# Reshaping a minibinder for a beetle PBP GOBP protein

The target is the PBP GOBP domain containing protein from Asbolus verrucosus.

Target sequence: MKYLGFTLLVIAFAAEILTANGSQPTKEETCATEAGVEQEKVKGFEKGEFYEDSKLKDYVFCLSKKIGFQNDAGDFRNDFLHLISSIGGQKGKAFLSKCAVKKDTPRETAYQFFKCFYNNKLQEQETSSSG

Starting binder: MEEELRKIVIEAVKESLEEMKENGEPEISKETKMEIIKAVKRSLMRYIREARRRGAPEKELKELEEEAESLLIQLAFVLHLL

The two are predicted to dock like this:
């Protein structure tokens, strides 16, 4: 339940916060349709199950662009990097160093970025759960 | 216009984080993250309401709403790093 909160908070939580446009499809719905990805794989990804599936990677890249993490070329947007550095402090800068790594393709860059984020967050949860 | 929304987000969050630093908290609770997001949302919505009151075109207002949405998602993501 605790890990579902993180995953849902990043993707589904944003949809609930921004329900001012309730008649429009969510970014998640739009990107799933465009990528043609199965809902099972999307839900697995939200739980930290990282399928090596090109449709899933297309879905993740679509989301990354719509949220404002990357541009069409797959480069991380400077505005987003500045937000992480300004608000996230040293933790944010360490995260960028570890996870904001350009790969061979834009979709691989996006996929590995989110995968790195989930793995980093899961490790923090495990270290804080002792006692 | 986009730049102004980002300034609003960064300034509001920095003020909240400075208050927490004075309290000596090493990590931000989930509840505090939610309160920060809600406060930023109120500030962004206020900016958009003022733009509407000044007569900004509907196309511009829609773009501001979409940018505010993206910034709130980015903020939620960044706060989860903390």
């Amino acid at each position: 339940m605790k890990y579902l909160g993180f995953t849902l908070l990043v993707i589904a939580f944003a949809a609930e916060i921004l329900t001012a446009n309730g008649s429009q499809p969510t970014k998640e719905e739009t990107c799933a349709t465009e990528a043609g990805v199965e809902q099972e794989k999307v839900k697995g990804f939200e739980k930290g199950e990282f399928y090596e599936d090109s449709k899933l990677k297309d879905y993740v890249f679509c989301l990354s662009k719509k949220i404002g993490f990357q541009n069409d070329a797959g480069d991380f947007r400077n505005d987003f990097l500045h937000l992480i550095s300004s608000i996230g402090g040293q933790k944010g800068k360490a995260f960028l160093s570890k996870c904001a790594v350009k790969k061979d393709t834009p979709r691989e860059t996006a996929y590995q970025f989110f995968k790195c984020f989930y793995n980093n967050k899961l490790q923090e949860q495990e270290t804080s759960s002792s006692g | 216009m986009e730049e102004e929304l980002r300034k609003i987000v960064i300034e509001a969050v920095k003020e909240s984080l400075e208050e927490m630093k004075e309290n000596g908290e090493p990590e931000i609770s989930k509840e505090t993250k939610m309160e920060i997001i809600k406060a930023v949302k109120r500030s962004l919505m206020r900016y958009i309401r003022e733009a509407r009151r000044r007569g900004a075109p509907e196309k511009e207002l829609k773009e501001l709403e979409e940018e505010a949405e993206s910034l709130l998602i980015q903020l939620a993501f960044v706060l989860h790093l903390l």

All structures and binding effects described here are computed, and none has been measured.

## Helix 3 and its surroundings

The first variant makes F77->K and L81->F in the binder's third helix. F77 sits among the target's F69, F80, F95, F113 and F117, and L81 shares F95 and F117. After these substitutions, predicted affinity is far lower than for the starting design, our initial baseline. No reliable binding arrangement emerges. Burying a charged lysine among aromatic rings is a plausible cause, though the bulkier residue at 81 may contribute.

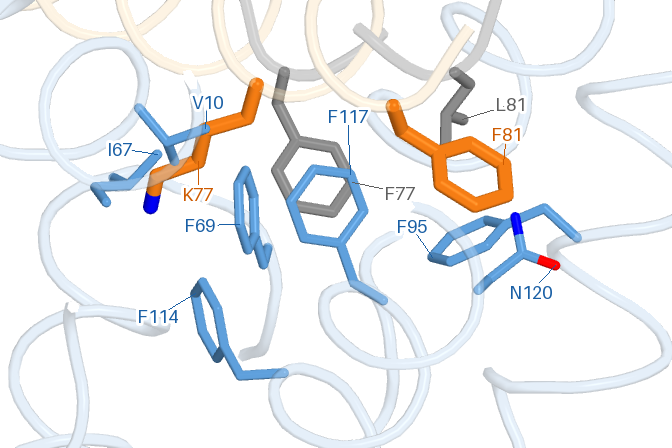
F77->K and L81->F overlaid on the baseline pose near target F69, F95 and F117, with old side chains gray, new ones orange and target residues blue. These views use one predicted model apiece and draw its polar contacts as dashes; the discussion ignores those that don't recur across predictions.

The binder's loop residue E27 grazes target K91, while its terminal L82 touches G88 and makes a backbone hydrogen bond to K91. E27->Y with L82->Q likely gives a far poorer binder. It docks differently, with Y27 hydrogen bonding to target Q24 and Q82 pairing backbones with target K27, apparently a poor trade.

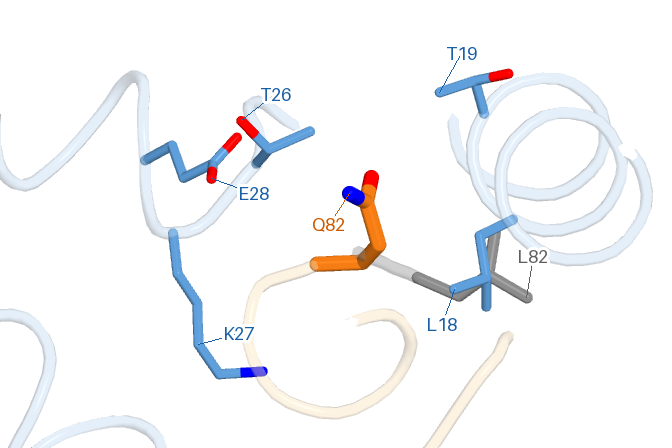
L82->Q near target T26, K27 and E28, with the old binder overlaid on the variant's pose.

Next come R6->V and E69->Q, replacing binder residues that form salt bridges with target D79 and K27, respectively. Predicted binding is diminished. The binder shifts, putting V6 on target F6 and Q69 against G88 and K91. The two charge pairs may help set its orientation.

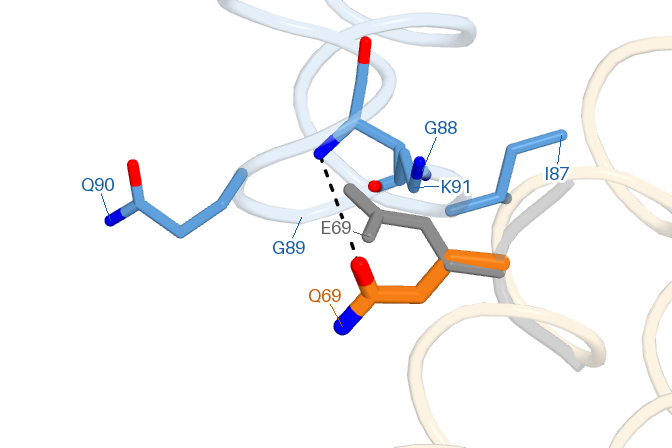
E69->Q near target G88 and K91, with the old binder overlaid on the variant's pose.

E27->H revisits the binder loop near target K91, while S70->N replaces a serine bonded to the backbone of target K66. The modelled interaction gains strength, and both substitutions enter the baseline. H27 has no lasting contact, but N70 keeps the backbone bond, adds a hydrogen bond to target K27 and rests on I67. Binder H80 also picks up target V10. The amide's longer reach may explain the gain, although neither change is tested alone.

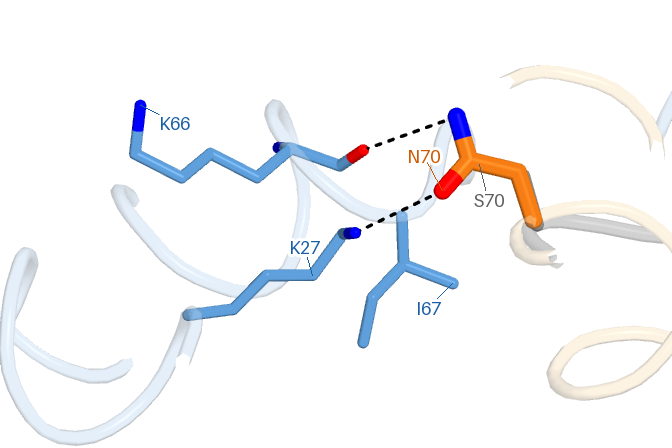
S70->N with target K27, K66 and I67.

## Around the aromatic pocket

L81->Q and L82->T replace the binder's terminal leucines, the first lying on target F95 and F117, the second on G88 and K91. Afterward, predicted affinity is much lower. Q81 keeps its neighbors and even bonds to target N120, and T82 retains the backbone bond to K91. However, binder F77 loses target F80 and F95, and binder K41 loses its bond to target I17. A new hydrogen bond seems not to repay the lost hydrophobic packing.

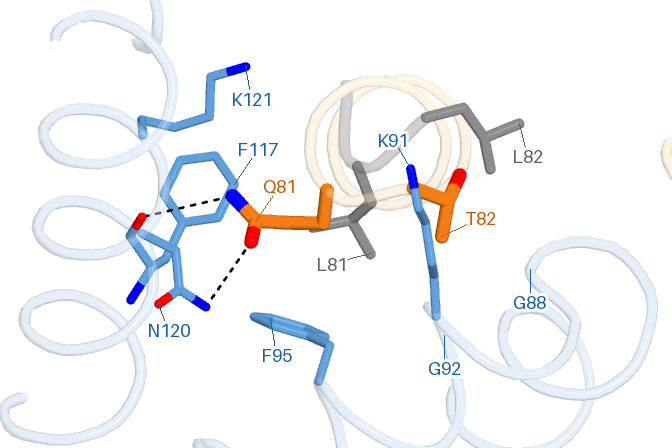
L81->Q and L82->T with target K91, F95, F117 and N120.

Binder R6 pairs with target D79, and F77 fills the phenylalanine pocket. R6->Q with F77->L likely makes a poorer binder than the baseline. Q6 trades the salt bridge for a bond to D79's backbone, while L77 stays in the pocket but misses target F80, F113 and F114. Either loss could matter.

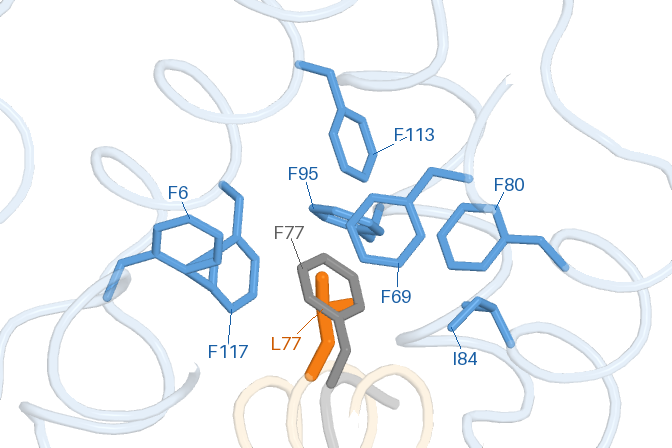
F77->L among target F69, F80, F95, F113 and F117.

Here V9->I, where the binder skims target L83 and I87, is examined with F77->H in the pocket. Computed binding is sharply diminished, with no dependable pose. Histidine keeps a ring but is probably too polar for these surroundings, though position 9 may share the blame.

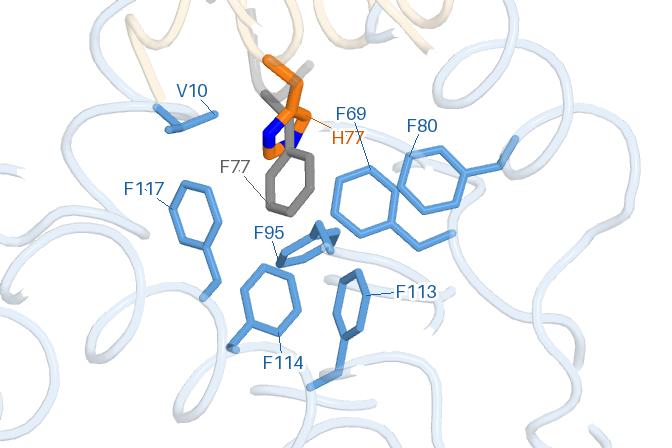
F77->H overlaid on the baseline pose among target F69, F95 and F117.

M34->I alters a binder residue resting on target F13 and I17, and L75->W enlarges one that brushes L83 and I87. The predicted interaction loses much of its strength. In a new pose, the positions roughly swap sides: I34 meets target L83, and W75 meets L9, V10 and F13. Tryptophan may be too large for the original arrangement.

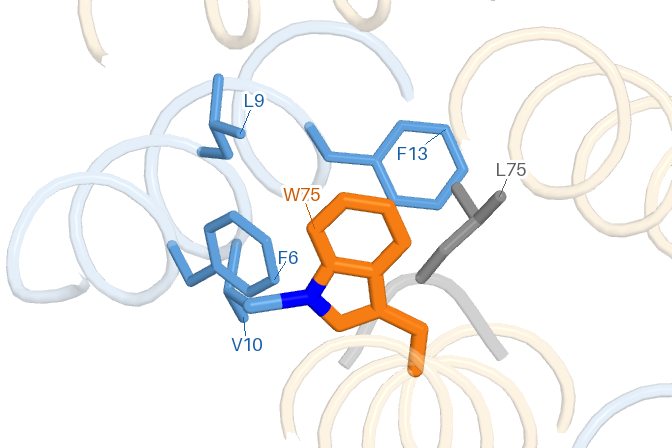
L75->W near target L9, V10 and F13, with the old binder overlaid on the variant's pose.

Binder V78 nestles against target L83, I84 and I87, while H80 touches V10 and F117 and has a backbone bond to K121. After V78->I and H80->Q, predicted affinity is higher, and this becomes the baseline. I78 keeps the same partners, Q80 lies on F117, and binder Q74 and L75 pick up target L83 and I87, respectively. Isoleucine's extra carbon may fill the aliphatic patch better, but the credit belongs to the pair.

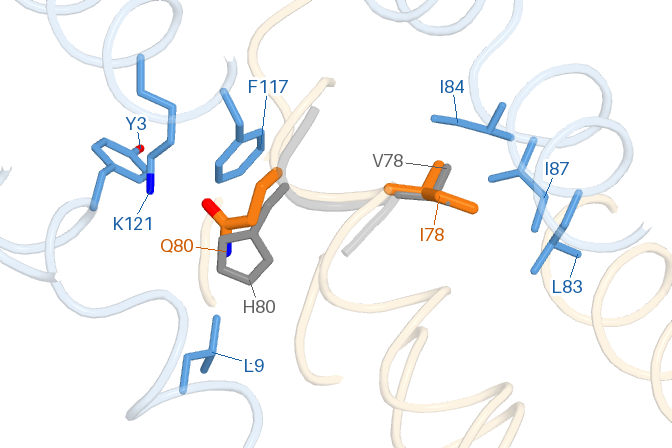
V78->I and H80->Q with target L83, I84, I87, F117 and K121.

## Earlier turns of helix 3 and the loop

Binder Q74 hydrogen bonds to the backbone of target I67 and contacts F69, F80 and L83, while its neighbor L75 touches I87. Q74->N with L75->G is expected to bind far more poorly. No convincing complex forms. Asparagine may fall short of the backbone partner, and glycine both removes packing and tends to loosen helices.

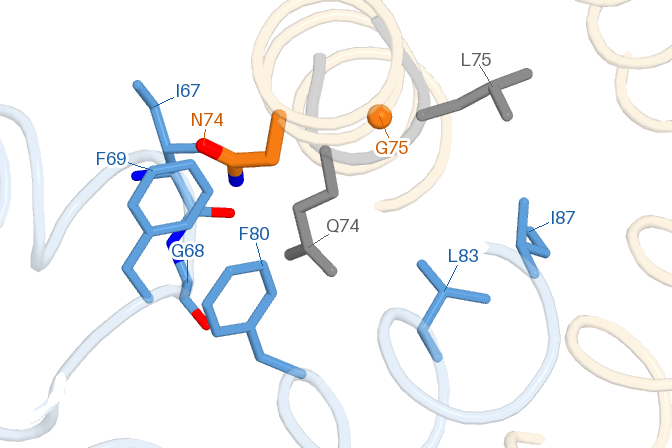
Q74->N and L75->G overlaid on the baseline pose near target I67, F69, L83 and I87.

Now consider H27->Q and E65->L, at two binder positions without steady target contacts. Predicted binding is essentially unaffected, so the baseline stands. Q27 stays free and L65 reaches target L18, a contact perhaps too peripheral to matter.

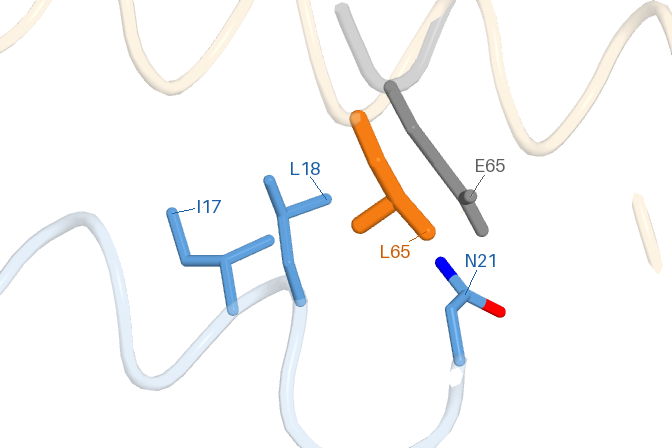
E65->L with target I17, L18 and N21.

R6->E reverses the binder charge facing target D79, and I73->L reshapes a side chain lying on V10, A14 and I67. The modelled interaction keeps about the same strength, and neither substitution is adopted. E6 hydrogen bonds to target H82 and the L83 backbone, while L73 meets I11, K27 and I67. The new contacts plausibly offset those lost.

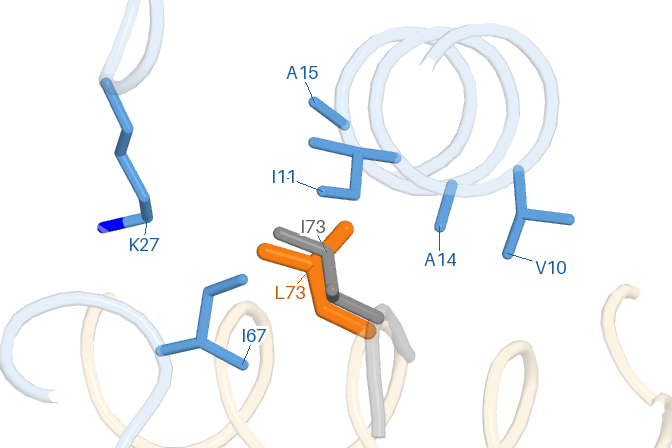
I73->L with target V10, I11, A14, K27 and I67.

Neither I28 in the binder's loop nor E65 in helix 3 holds a stable contact with the target. After I28->P and E65->L, predicted affinity is higher, and both join the baseline. The contacts do not explain this: neither new residue engages the target steadily, and binder L75 and L82 lose some packing. Proline might stiffen the loop, which would fit the earlier neutral variant containing L65, but it is not tested alone.

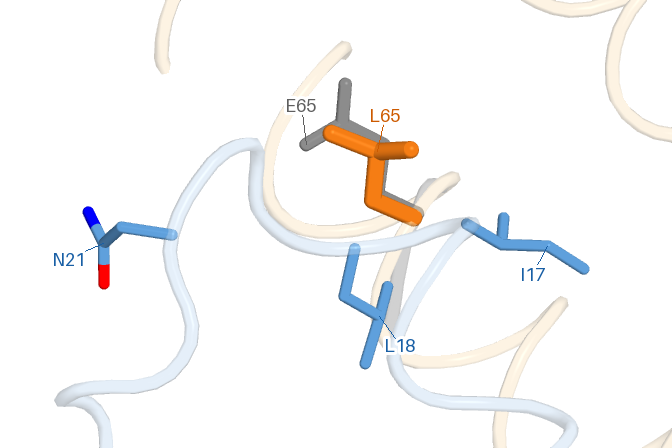
E65->L beside target I17, L18 and N21.

## Helices 1 and 2 alongside helix 3

Binder V13 touches target I87, and I73 fits against V10, A14, K27 and I67. V13->Y with I73->F likely yields a poorer binder. Y13 still reaches only I87, while F73 keeps I67 and exchanges its other partners for I11. Rigid rings may fit these sites less well than branched aliphatic chains.

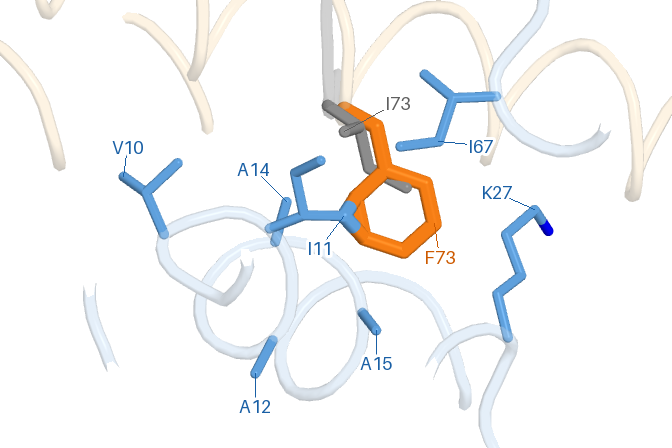
I73->F with target V10, I11, A14 and I67.

K30->R changes a binder residue with no regular partner, and A76->F one that just grazes target V10. Computed binding is little affected, and the baseline stays. R30 brushes target K2 and F76 rests on L9, suggesting room for a ring here but little reward.

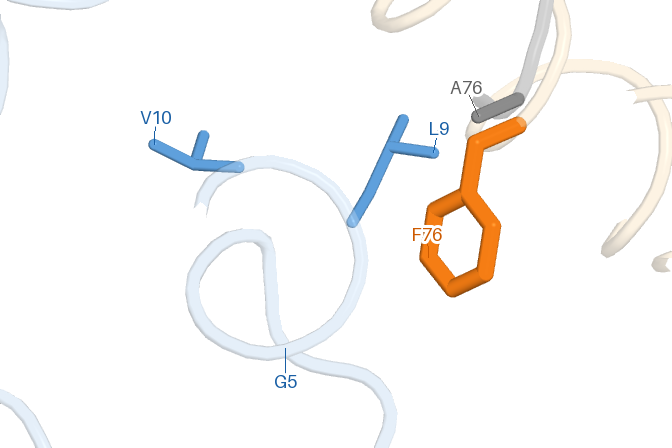
A76->F with target G5, L9 and V10.

R6->V removes the binder's salt bridge to target D79, and L65->A trims a side chain with no steady partner. The predicted interaction roughly holds its strength, leaving the baseline unchanged. V6 still touches D79, A65 skims I17 and L18, and binder V9 and I10 gain target L83 and H82. This salt bridge appears dispensable here, perhaps because nearby packing compensates.

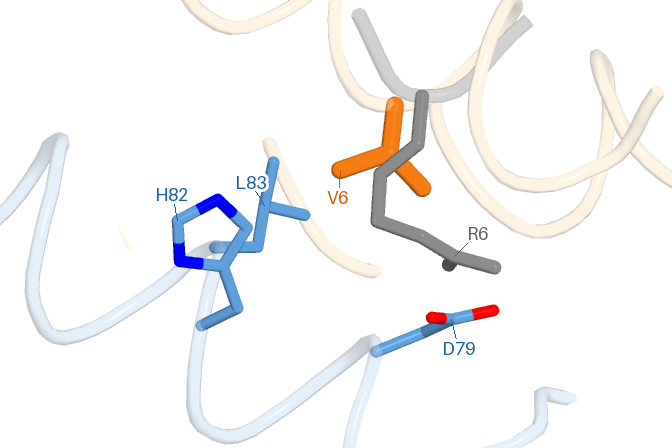
R6->V with target D79, H82 and L83.

Binder K30 has no stable contact, whereas Q80 lies against target F6 and F117 and hydrogen bonds to K121. After K30->F and Q80->L, predicted affinity is far lower. No trustworthy pose is found. Leucine lacks glutamine's polar tip, and an exposed phenylalanine could encourage competing arrangements, so either may be responsible.

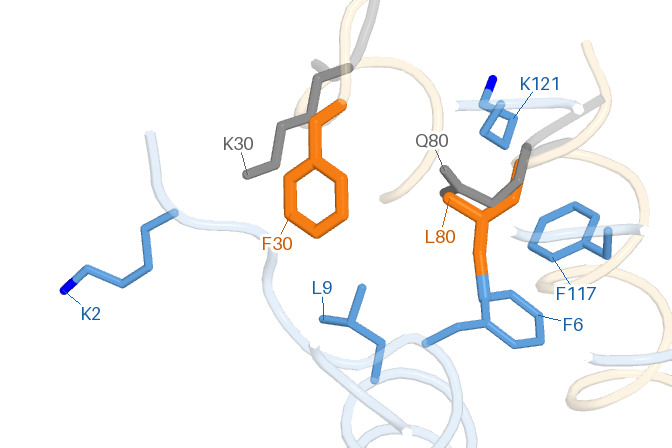
K30->F and Q80->L overlaid on the baseline pose near target K2, F6, F117 and K121.

Binder I37 leans on target F13, while F77 occupies the aromatic pocket. I37->V with F77->M is likely on par with the baseline and is not carried forward. V37 keeps F13, and M77 contacts target F69, F95, F113 and F117. Long, flexible and nonpolar, methionine may adapt to the pocket more readily than leucine.

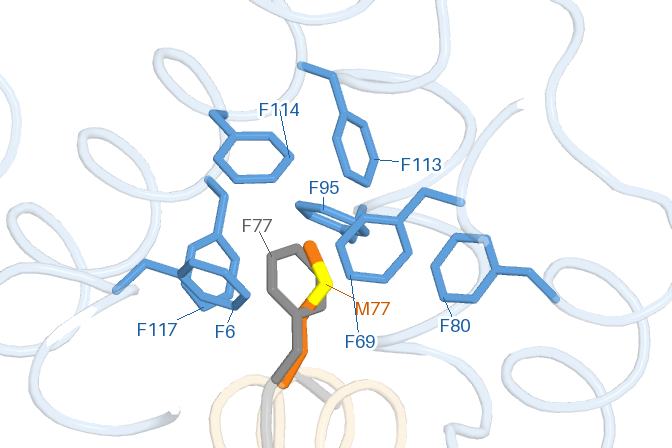
F77->M among target F69, F95, F113 and F117.

Here H27->Q, in the binder loop skimming target K91, accompanies E69->S, which replaces a glutamate touching target L18 and paired with K27. Predicted binding is about the same, so the baseline is retained. Q27 still skims K91, and S69 only brushes target A14, L18 and K27. Solvent exposure may make the lost salt bridge worth little.

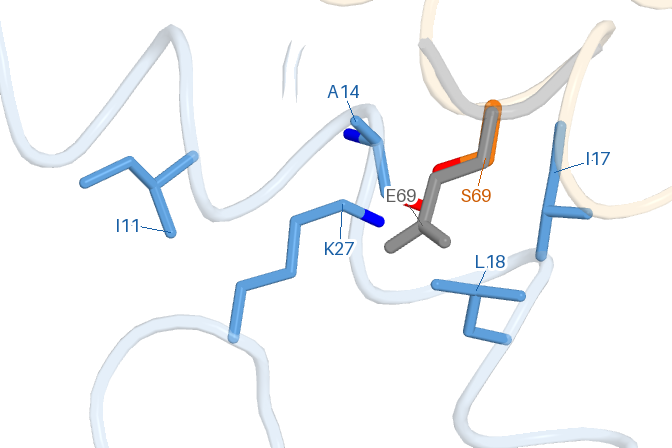
E69->S with target A14, L18 and K27.

## The whole interface

The best design carries E27->H, I28->P, E65->L, S70->N, V78->I and H80->Q, and is predicted to bind far better than the start.

Final binder: MEEELRKIVIEAVKESLEEMKENGEPHPSKETKMEIIKAVKRSLMRYIREARRRGAPEKELKELLEEAENLLIQLAFILQLL

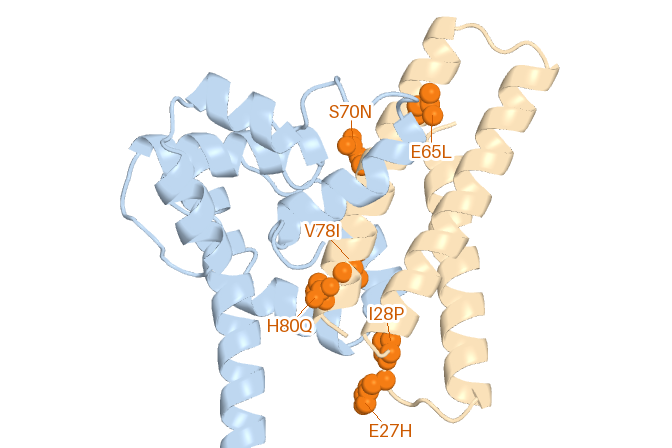
The final complex, with the target pale blue, the binder pale orange and side chains that differ from the start as orange spheres.

The predictions favor an interface carried by the binder's third helix, though paired substitutions leave individual roles uncertain. Position 77 suits phenylalanine or methionine in the target's aromatic pocket, supported by leucines at 81 and 82 and branched aliphatic residues at 73 and 78. Around that core, the favored design places amides where they can hydrogen bond: N70 to target K27 and K66, Q74 to I67, and Q80 to K121. Binder I10, V13, M34 and I37 add flanking hydrophobic contacts, and proline suits loop position 28.

The salt bridges from binder positions 6 and 69 each look replaceable in later baselines, although removing both from the starting design lowers predicted binding. The predictions disfavor variants that put polar residues at 77 or across 81 and 82, add bulky rings at 13 and 73 or at 75, shorten 74 and 75 together, or make both 30 and 80 hydrophobic.